A Nanobody at the Strand Face of an Iron–Sulfur Cluster Biogenesis Protein

The target is a bacterial FeS cluster biogenesis domain-containing protein; the sequence shown may be one domain of it. Proteins of this family take part in assembling iron–sulfur clusters.

Target: MSIEGQITAIEVTPEASMKLRELTADDPKRAVLRLYVAGRSCCSYFYGLAFDEKADDADAISEVAGLRVAIDPQSRPYCDGAKIEWVDGPEGTGFLVRNPSMSGTCGCSG

The binder is a nanobody, a single antibody domain that meets its target mainly through three loops, CDR1 to CDR3.

Starting nanobody: QVQLVESGGRLVQTGGSLRLSCAASGDTFRIYAMGWFRQAPGKEREFVAAIDRYRGSTYYADSVAGRFTISRDNAKNTVALQMNSLKPEDTAIYYCAAGLVARDQLLALYWGQGTQVTVSS

The two are predicted to dock like this:
Amino acid sequence: MSIEGQITAIEVTPEASMKLRELTADDPKRAVLRLYVAGRSCCSYFYGLAFDEKADDADAISEVAGLRVAIDPQSRPYCDGAKIEWVDGPEGTGFLVRNPSMSGTCGCSG
Amino acid sequence: QVQLVESGGRLVQTGGSLRLSCAASGDTFRIYAMGWFRQAPGKEREFVAAIDRYRGSTYYADSVAGRFTISRDNAKNTVALQMNSLKPEDTAIYYCAAGLVARDQLLALYWGQGTQVTVSS
Repeated sequence: MSIEGQITAIEVTPEASMKLRELTADDPKRAVLRLYVAGRSCCSYFYGLAFDEKADDADAISEVAGLRVAIDPQSRPYCDGAKIEWVDGPEGTGFLVRNPSMSGTCGCSG
Repeated sequence: QVQLVESGGRLVQTGGSLRLSCAASGDTFRIYAMGWFRQAPGKEREFVAAIDRYRGSTYYADSVAGRFTISRDNAKNTVALQMNSLKPEDTAIYYCAAGLVARDQLLALYWGQGTQVTVSS
């Protein structure tokens, strides 16, 4: 069945889930959390988060931690195994997206 | 302790141009959309512009569309607002903000201190 073939494994920590659900505020205009690749540095990808009212037809959908996460087709290969975290450290508080599956050797100079 | 530091606000003549800049701290900050709000004396803070990293989308309030351009420099971790054809009604404190885009608005999680823009006749 094609509807089940769109699953992408996304993790969301309990703290991140709580913060994102607070920002959703039960507003139907924020029913979907969009996870996407915003750019790349040498050995890593920069992910982004946004809220959307609905997913696009081509999006992969992941239901995780009480969130409906949509991932566009171009970002999808880089988002499987991604982990959405809430960090609270000396340099600041905020969301962080990591993907251990995309960590690896690279040929960046230096 | 995310910090946003605005610069560039000053007095300009009607019809003039001005470029505001906002420097953002930290790599964790890169997941956020960034934007500008403004607050004129006696008015509520209002949305001006935002730039999302998803598909490079930009959003503008109707009152500034066509005159203002928002841009982001990822190498410098800054966002800029180019303001052209300035009018006296553009006089306000301009605030840099960072947060998540939610369809037709920026849900600001972090604010700068503001920079004053004054447009004279």

Residues are numbered sequentially along each chain as shown. Every structure and every binding outcome described here is computed; none is measured.

The site is built largely of strands. Target residues Arg34, Tyr36, Ala38 and Gly39, then Phe46 to Asp52, then Thr93 to Leu96, offer aromatic and aliphatic side chains together with exposed backbone. Charged target residues, among them Lys29, Arg30, Glu53 and Asp56, lie in nearby loops. In the starting model, CDR1 lies near target Phe46, Tyr47 and Phe95, CDR2 near Arg34, Tyr36 and Asp56, and CDR3 near Arg30, Phe51 and Thr93. Each variant below is compared with the parent, the best design so far.

1. Predicted interface for p.Tyr54Ile with p.Val101Ile against the target: likely far worse than that of the parent, which is kept. In the parent, Tyr54 of CDR2 hydrogen-bonds to target Arg34 and lies against Arg34, Tyr36 and Asp72, while Val101 of CDR3 pairs backbone to backbone with target Phe51. The variant's pose is too uncertain to show what replaces these contacts. Isoleucine at 54 has neither ring nor hydroxyl, a plausible cost, but the two substitutions cannot be separated here.

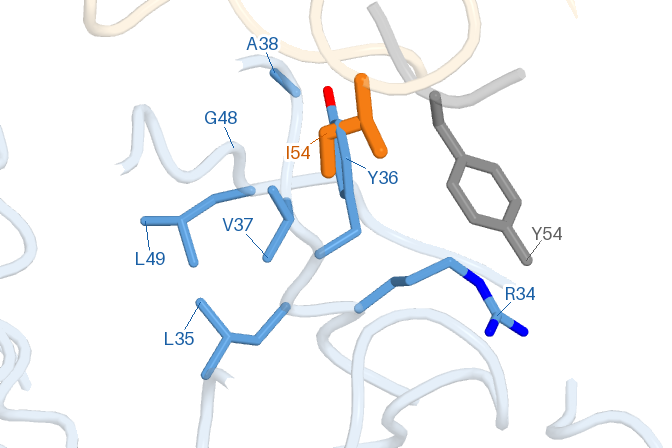
Close-up of p.Tyr54Ile, laid onto the earlier design's pose, with the old side chain gray, the new one orange and target residues including Arg34 and Tyr36 blue. Here and below, any dashes link polar atoms that lie close in one sampled model; the description keeps to bonds found in a majority of the models.

2. Predicted status of p.Ala102Val: affinity diminished versus the parent, which stays in place. Ala102, in CDR3, rests against target Arg30. Valine is uncharged too, but bulkier. The model gives no dependable placement for it, so the best inference is a modest one: the extra bulk may fit poorly beside Arg30.

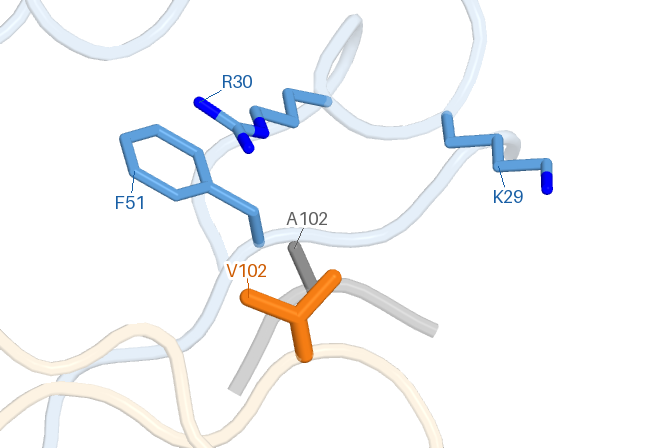
Close-up of p.Ala102Val with target residues Lys29, Arg30 and Phe51.

3. The p.Arg53Val variant is predicted to bind the target less avidly than the parent, and is not carried forward. Arg53, in CDR2, lies along target Tyr36 and Ala38 on the strands. Valine is shorter and has no charge, so it probably cannot cover the same surface, although its own contacts cannot be read with confidence.

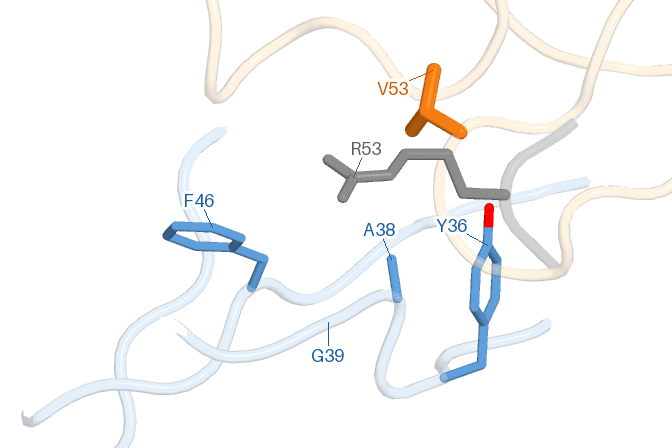
Close-up of p.Arg53Val, laid onto the earlier design's pose, with target residues Tyr36, Ala38, Gly39 and Phe46.

4. Consider p.Tyr110Arg, which is predicted to worsen binding; the parent remains. Tyr110, late in CDR3, hydrogen-bonds through its side chain to the backbone of target Thr93. Arginine can also form hydrogen bonds, so losing that ability is not the issue. It does bring a positive charge to a place held by a neutral residue, which may be the difficulty. The modelled pose is too unsure to test this.

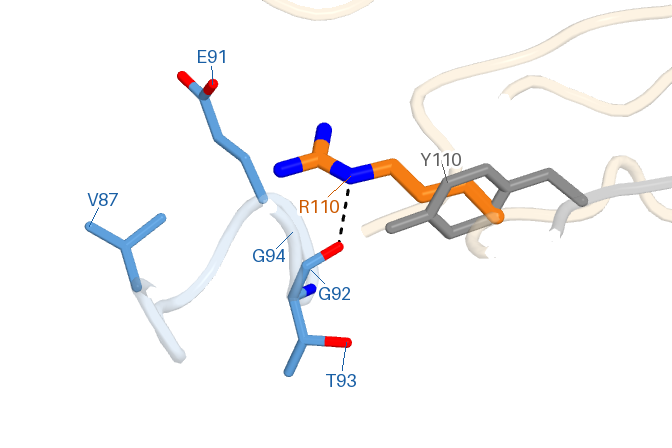
Close-up of p.Tyr110Arg with target residues Glu91, Thr93 and Gly94.

5. Predicted interface for p.Tyr32Lys against the target: likely far worse than that of the parent, which is retained. Tyr32, in CDR1, reaches the backbone of target Phe95 with a side-chain hydrogen bond. Lysine exchanges an aromatic ring for a flexible, charged chain, probably a poor trade beside Phe95. No reliable new contacts can be described.

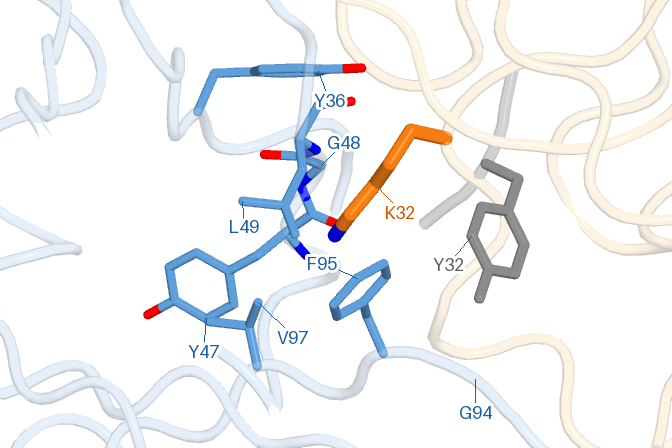
Close-up of p.Tyr32Lys, laid onto the earlier design's pose, with target residues including Tyr47, Leu49 and Phe95.

6. Predicted status of p.Arg30Tyr with p.Ile31Thr: affinity improved over the parent, so this CDR1 pair is carried forward. Arg30 had touched target Phe46, and Ile31 had touched Tyr47 and Phe95. Now Tyr30 lies against target Ala38, Gly39 and Phe46. Thr31 hydrogen-bonds through its side chain to the backbone of Tyr47, pairs backbone to backbone with Leu49, and also contacts Leu49. Elsewhere, the binder's Arg55 gains a salt bridge with target Asp52, though it also sits near the like-charged Arg34. An aromatic residue beside a small polar one appears to suit this strand surface, but the gain belongs to the pair.

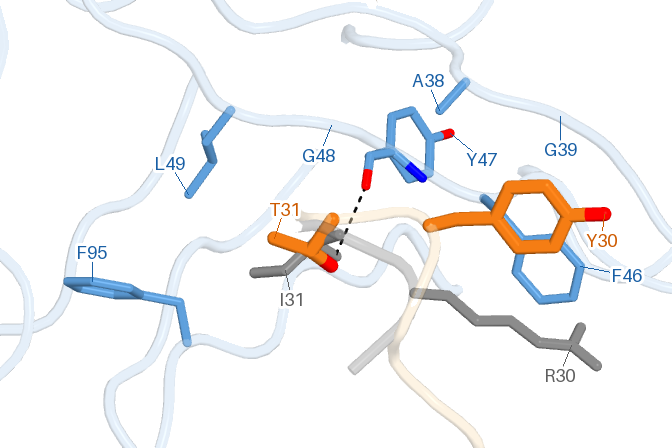
Close-up of p.Arg30Tyr and p.Ile31Thr with target residues including Ala38, Phe46, Tyr47 and Leu49.

7. The p.Ala102Val variant, now tested with Tyr30 and Thr31 in place, is predicted to bind the target far less avidly than the parent, which is kept. This time the pose is readable. Alanine touches target Arg30; valine touches Arg30 and Phe51 as well. The added contact does not explain the loss. Strain from the larger side chain remains a possible cause, and one that the contacts do not reveal.

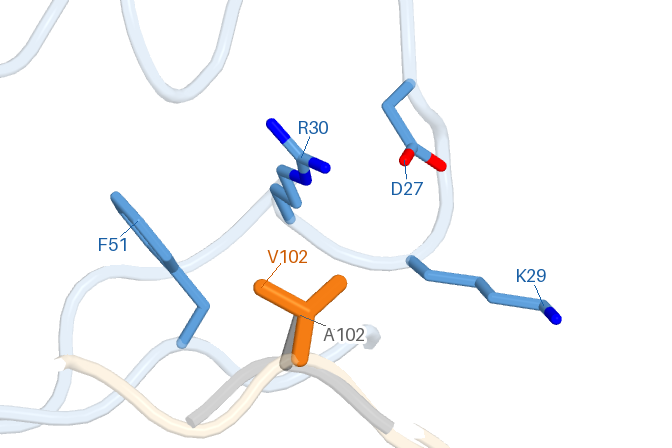
Close-up of p.Ala102Val in the later parent, with target residues Asp27, Lys29, Arg30 and Phe51.

8. Consider p.Thr31Phe, which is predicted to worsen binding greatly; the parent stands. Phe31 spreads over target Tyr47, Gly48, Leu49, Phe95 and Val97, but both hydrogen bonds made at Thr31, to Tyr47 and Leu49, disappear. Its neighbors suffer too: Tyr30 leaves target Ala38 and Gly39, and Tyr32 no longer lies against Phe95. The likely lesson is that a large ring here gains surface at the expense of polar contacts and of the residues beside it.

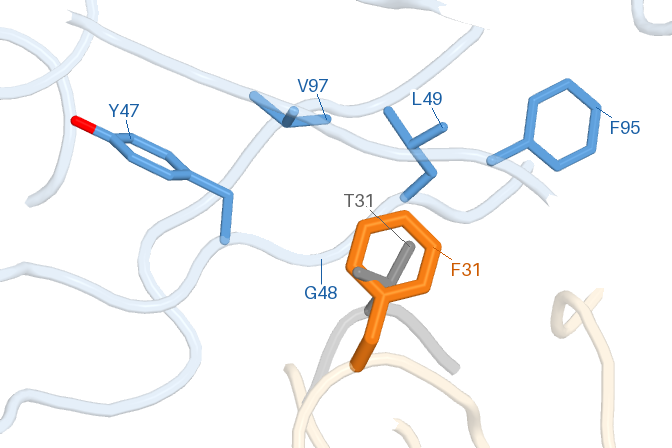
Close-up of p.Thr31Phe with target residues Tyr47, Gly48, Leu49, Phe95 and Val97.

9. Predicted interface for p.Thr31Asp against the target: likely far worse than that of the parent, which is retained. Thr31 holds the same hydrogen bonds to target Tyr47 and Leu49 and the same contact with Leu49. Aspartate is of similar size but negatively charged, and that charge is probably unwelcome next to Leu49. The variant's placement is not certain enough to say which bonds survive.

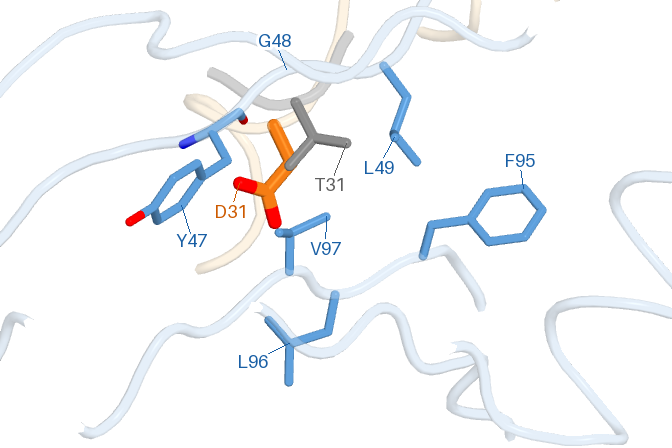
Close-up of p.Thr31Asp with target residues including Tyr47, Leu49 and Phe95.

10. Predicted status of p.Tyr32Ile with p.Leu107Glu: affinity strongly diminished versus the parent, which remains. Tyr32 both hydrogen-bonds to the backbone of target Phe95 and lies against that residue; Leu107, in CDR3, covers target Arg30 and Phe51. Isoleucine cannot make the side-chain hydrogen bond, and glutamate sets a charge where leucine met Phe51. Either could hurt, and the test does not divide the blame. The resulting contacts are unclear.

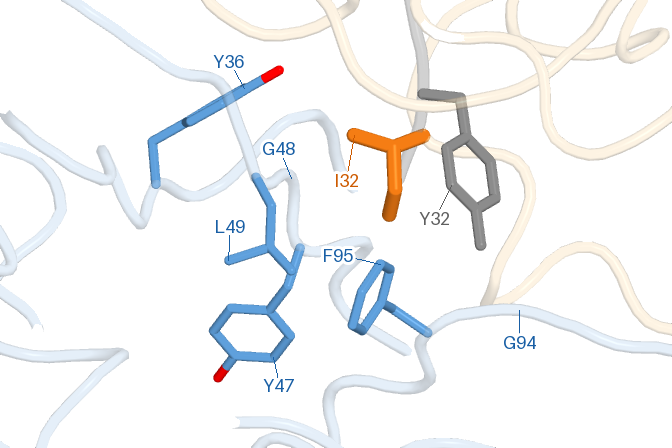
Close-up of p.Tyr32Ile with target residues including Tyr47, Leu49 and Phe95.

11. The variant with p.Arg55Pro and p.Leu100Asn is predicted to bind the target far less avidly than the parent, which is kept. Arg55, in CDR2, forms salt bridges with target Asp52 and Asp56, despite lying near Arg34. Leu100, in CDR3, covers target Leu49 and Phe51. Proline cannot form a salt bridge, and asparagine is more polar than leucine, so both exchanges look unfavorable. Their separate effects are unknown, and the new pose is not trustworthy.

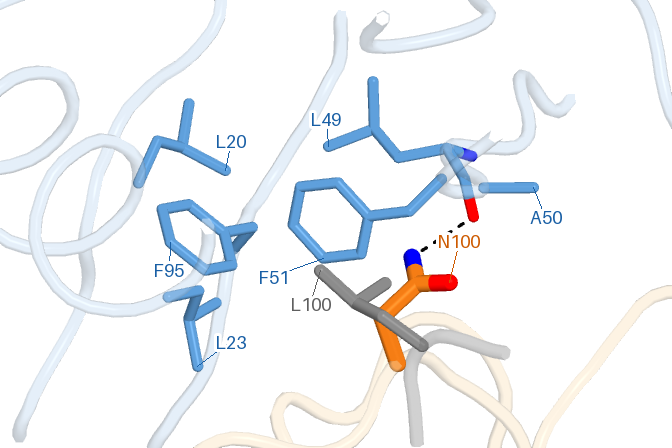
Close-up of p.Leu100Asn with target residues including Leu23, Leu49 and Phe51.

12. Consider p.Arg103Lys, which is predicted to improve binding and becomes part of the parent. Arg103, in CDR3, forms a salt bridge with target Glu53 and lies against Lys29. Lys103 keeps both interactions and also rests against Glu53. The retained positive charge plausibly explains why the position still works; the contacts offer only a small hint as to why lysine should be preferred.

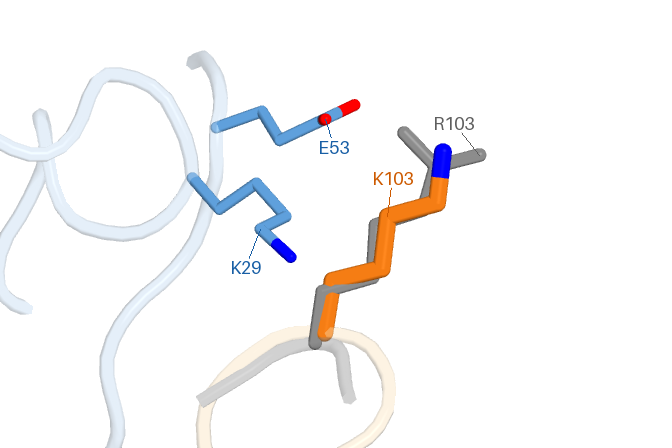
Close-up of p.Arg103Lys with target residues Lys29 and Glu53.

13. Predicted interface for p.Val101Met against the target: likely better than that of the parent, so methionine is carried forward. Residue 101 pairs backbone to backbone with target Phe51 before and after the substitution. The new side chain shows no target contact of its own, but the neighboring Ala102 now touches Phe51 as well as Arg30. A slight resettling of CDR3 may contribute, though the contacts do not fully account for the gain.

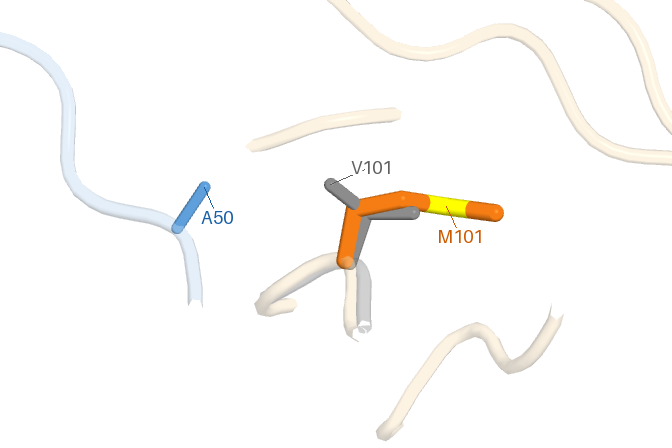
Close-up of p.Val101Met with target residue Ala50.

14. Predicted status of p.Tyr54Val: affinity strongly diminished versus the parent, which is retained. Tyr54 lies against target Arg34, Tyr36 and Asp72; Val54 keeps the first two and loses Asp72. Arg53 gains a hydrogen bond to the backbone of target Ala38, and Leu109 reaches Leu23, but Thr31 gives up its contact with Leu49. The simplest inference is that valine is too small to replace the tyrosine ring, whatever is gained nearby.

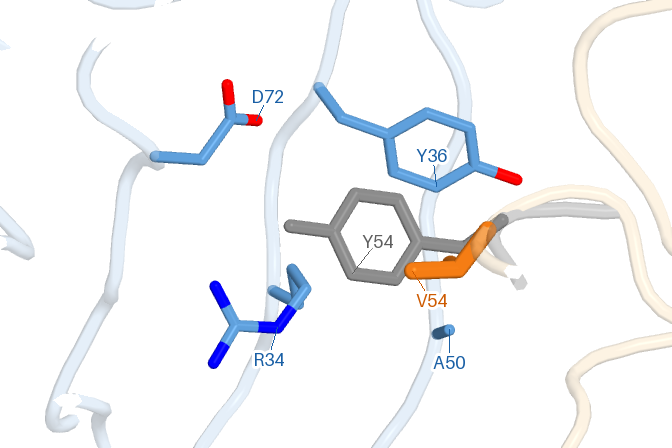
Close-up of p.Tyr54Val with target residues Arg34, Tyr36, Ala50 and Asp72.

15. The p.Tyr110Phe variant is predicted to bind the target about as well as the parent, which nevertheless stays unchanged. Without the hydroxyl, the side-chain hydrogen bond to the backbone of target Thr93 is gone; Phe110 lies against Thr93 instead. Tyr54 also gains a hydrogen bond to target Arg34. The bond to Thr93 therefore seems dispensable in the model.

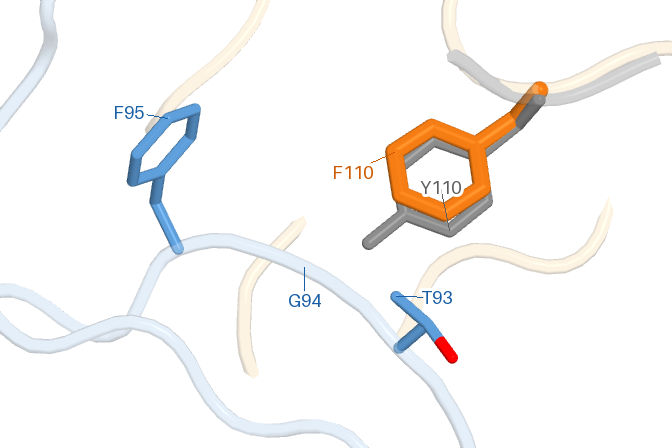
Close-up of p.Tyr110Phe with target residues Thr93, Gly94 and Phe95.

16. Consider p.Tyr110Ser, which is predicted to leave binding much as it was; the parent is kept. Ser110 has no lasting contact with the target. Arg53 and Tyr54 gain hydrogen bonds, to the backbone of target Ala38 and to Arg34 respectively, and Leu109 touches Leu23. Against that, Thr31 loses its hydrogen bond to the backbone of Tyr47 and its contact with Leu49. These shifts may offset one another, and the tyrosine itself appears to contribute little.

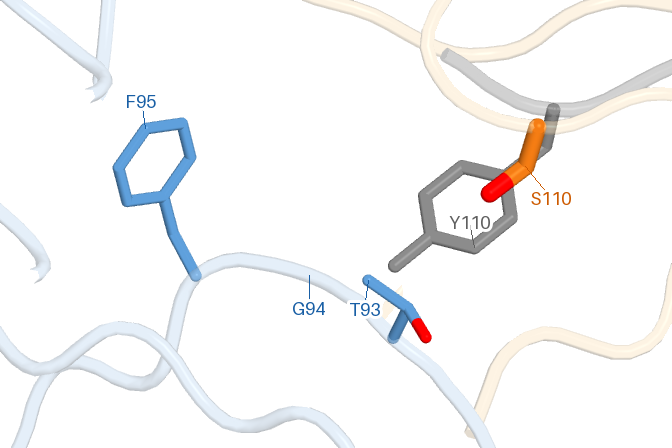
Close-up of p.Tyr110Ser with target residues Thr93, Gly94 and Phe95.

17. Predicted interface for p.Tyr30Arg with p.Thr31Ile against the target: likely far worse than that of the parent, which remains. These substitutions restore the two starting residues within the later design. Arg30 keeps target Phe46 but loses Ala38 and Gly39. Ile31 touches Tyr47, Gly48, Leu49 and Phe95, yet both hydrogen bonds of Thr31 are gone, as is the contact of the binder's Gln1 with target Gly92. Greater greasy contact probably does not repay the lost polar ones, though the pair is again judged as one.

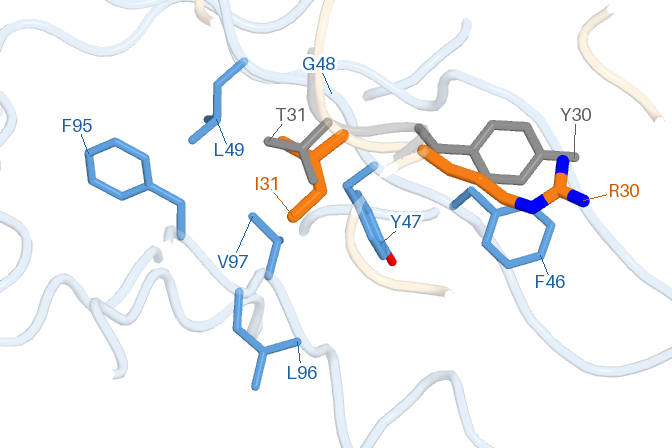
Close-up of p.Tyr30Arg and p.Thr31Ile with target residues including Phe46, Tyr47, Leu49 and Phe95.

18. Predicted status of p.Asp27Ser with p.Tyr30Phe: affinity diminished versus the parent, which is kept. Residue 27, at the edge of CDR1, has no steady target contact in either form. Phe30 covers target Ala38, Gly39 and Phe46 just as Tyr30 does. Arg53 even gains a hydrogen bond to the backbone of Ala38 and lies against it, while Gln1 loses Gly92. The contacts do not explain the decline, and neither substitution can be singled out.

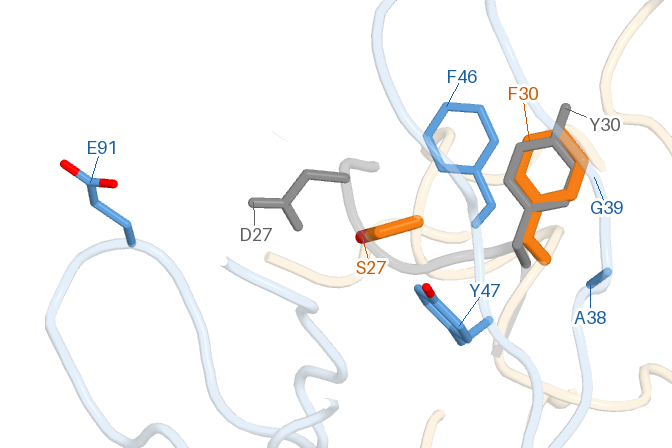
Close-up of p.Asp27Ser and p.Tyr30Phe with target residues including Ala38, Gly39 and Phe46.

19. The p.Arg53Asn variant is predicted to bind the target less avidly than the parent, which stands. Asn53 still lies against target Tyr36 and adds a hydrogen bond to it, and Tyr54 gains one to Asp72. Meanwhile Arg55 loses its salt bridge with Asp52, along with its closeness to Arg34, and Thr31 loses its hydrogen bond to the backbone of Tyr47. Asparagine is shorter than arginine and uncharged, which may make it a weaker support for this region.

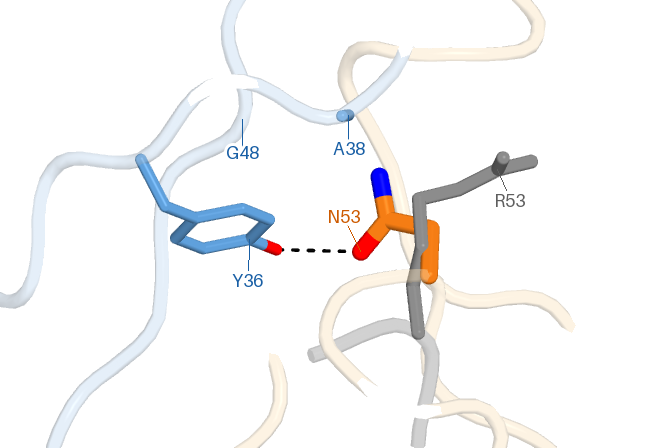
Close-up of p.Arg53Asn with target residues Tyr36, Ala38 and Gly48.

The best design overall is the parent left by the p.Val101Met substitution. It carries Tyr30, Thr31, Met101 and Lys103, and is predicted to bind far better than the starting nanobody.

Best design: QVQLVESGGRLVQTGGSLRLSCAASGDTFYTYAMGWFRQAPGKEREFVAAIDRYRGSTYYADSVAGRFTISRDNAKNTVALQMNSLKPEDTAIYYCAAGLMAKDQLLALYWGQGTQVTVSS

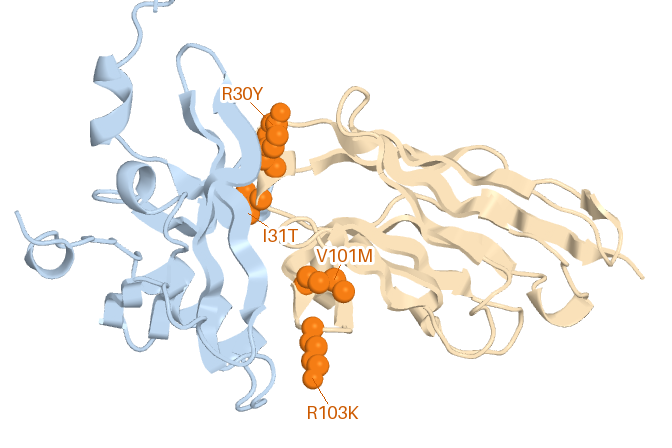
The whole modelled complex, with the target pale blue, the binder pale orange and the side chains that differ from the start as orange spheres.

What this target wants from a binder, so far as the predictions show, is a close fit to its strands with charges kept to the margins. In CDR1, they favor tyrosine at 30 beside threonine at 31: an aromatic residue for target Ala38, Gly39 and Phe46, and a small, neutral, polar one for the backbone at Tyr47 and Leu49. At 31, phenylalanine and aspartate each fail alone in the model, so both bulk and negative charge are best avoided. Tyrosine also looks right at 32, near target Phe95; lysine is strongly disfavored, while isoleucine was tried only alongside another change.

In CDR2, the predictions favor long, charged arginine at 53 over valine or asparagine, and tyrosine at 54 over valine. Arginine at 55 offers salt bridges to target Asp52 and Asp56, but its value has not been tested separately.

In CDR3, leucines at 100 and 107 cover target Phe51, and polar replacements there appear only in losing pairs, so the case for greasy side chains is reasonable but unproven. Methionine is preferred to valine at 101. Alanine should stay at 102, where valine loses in both settings. Position 103 wants a positive charge facing target Glu53, with lysine ahead of arginine. Position 110 is forgiving: tyrosine, phenylalanine and serine are predicted to perform alike, whereas arginine, tried in the starting design, does worse.

The broader caution is that more contact is not always better. Several variants touch more of the target and are still predicted to bind less well, so a new side chain should be judged also by what its neighbors lose.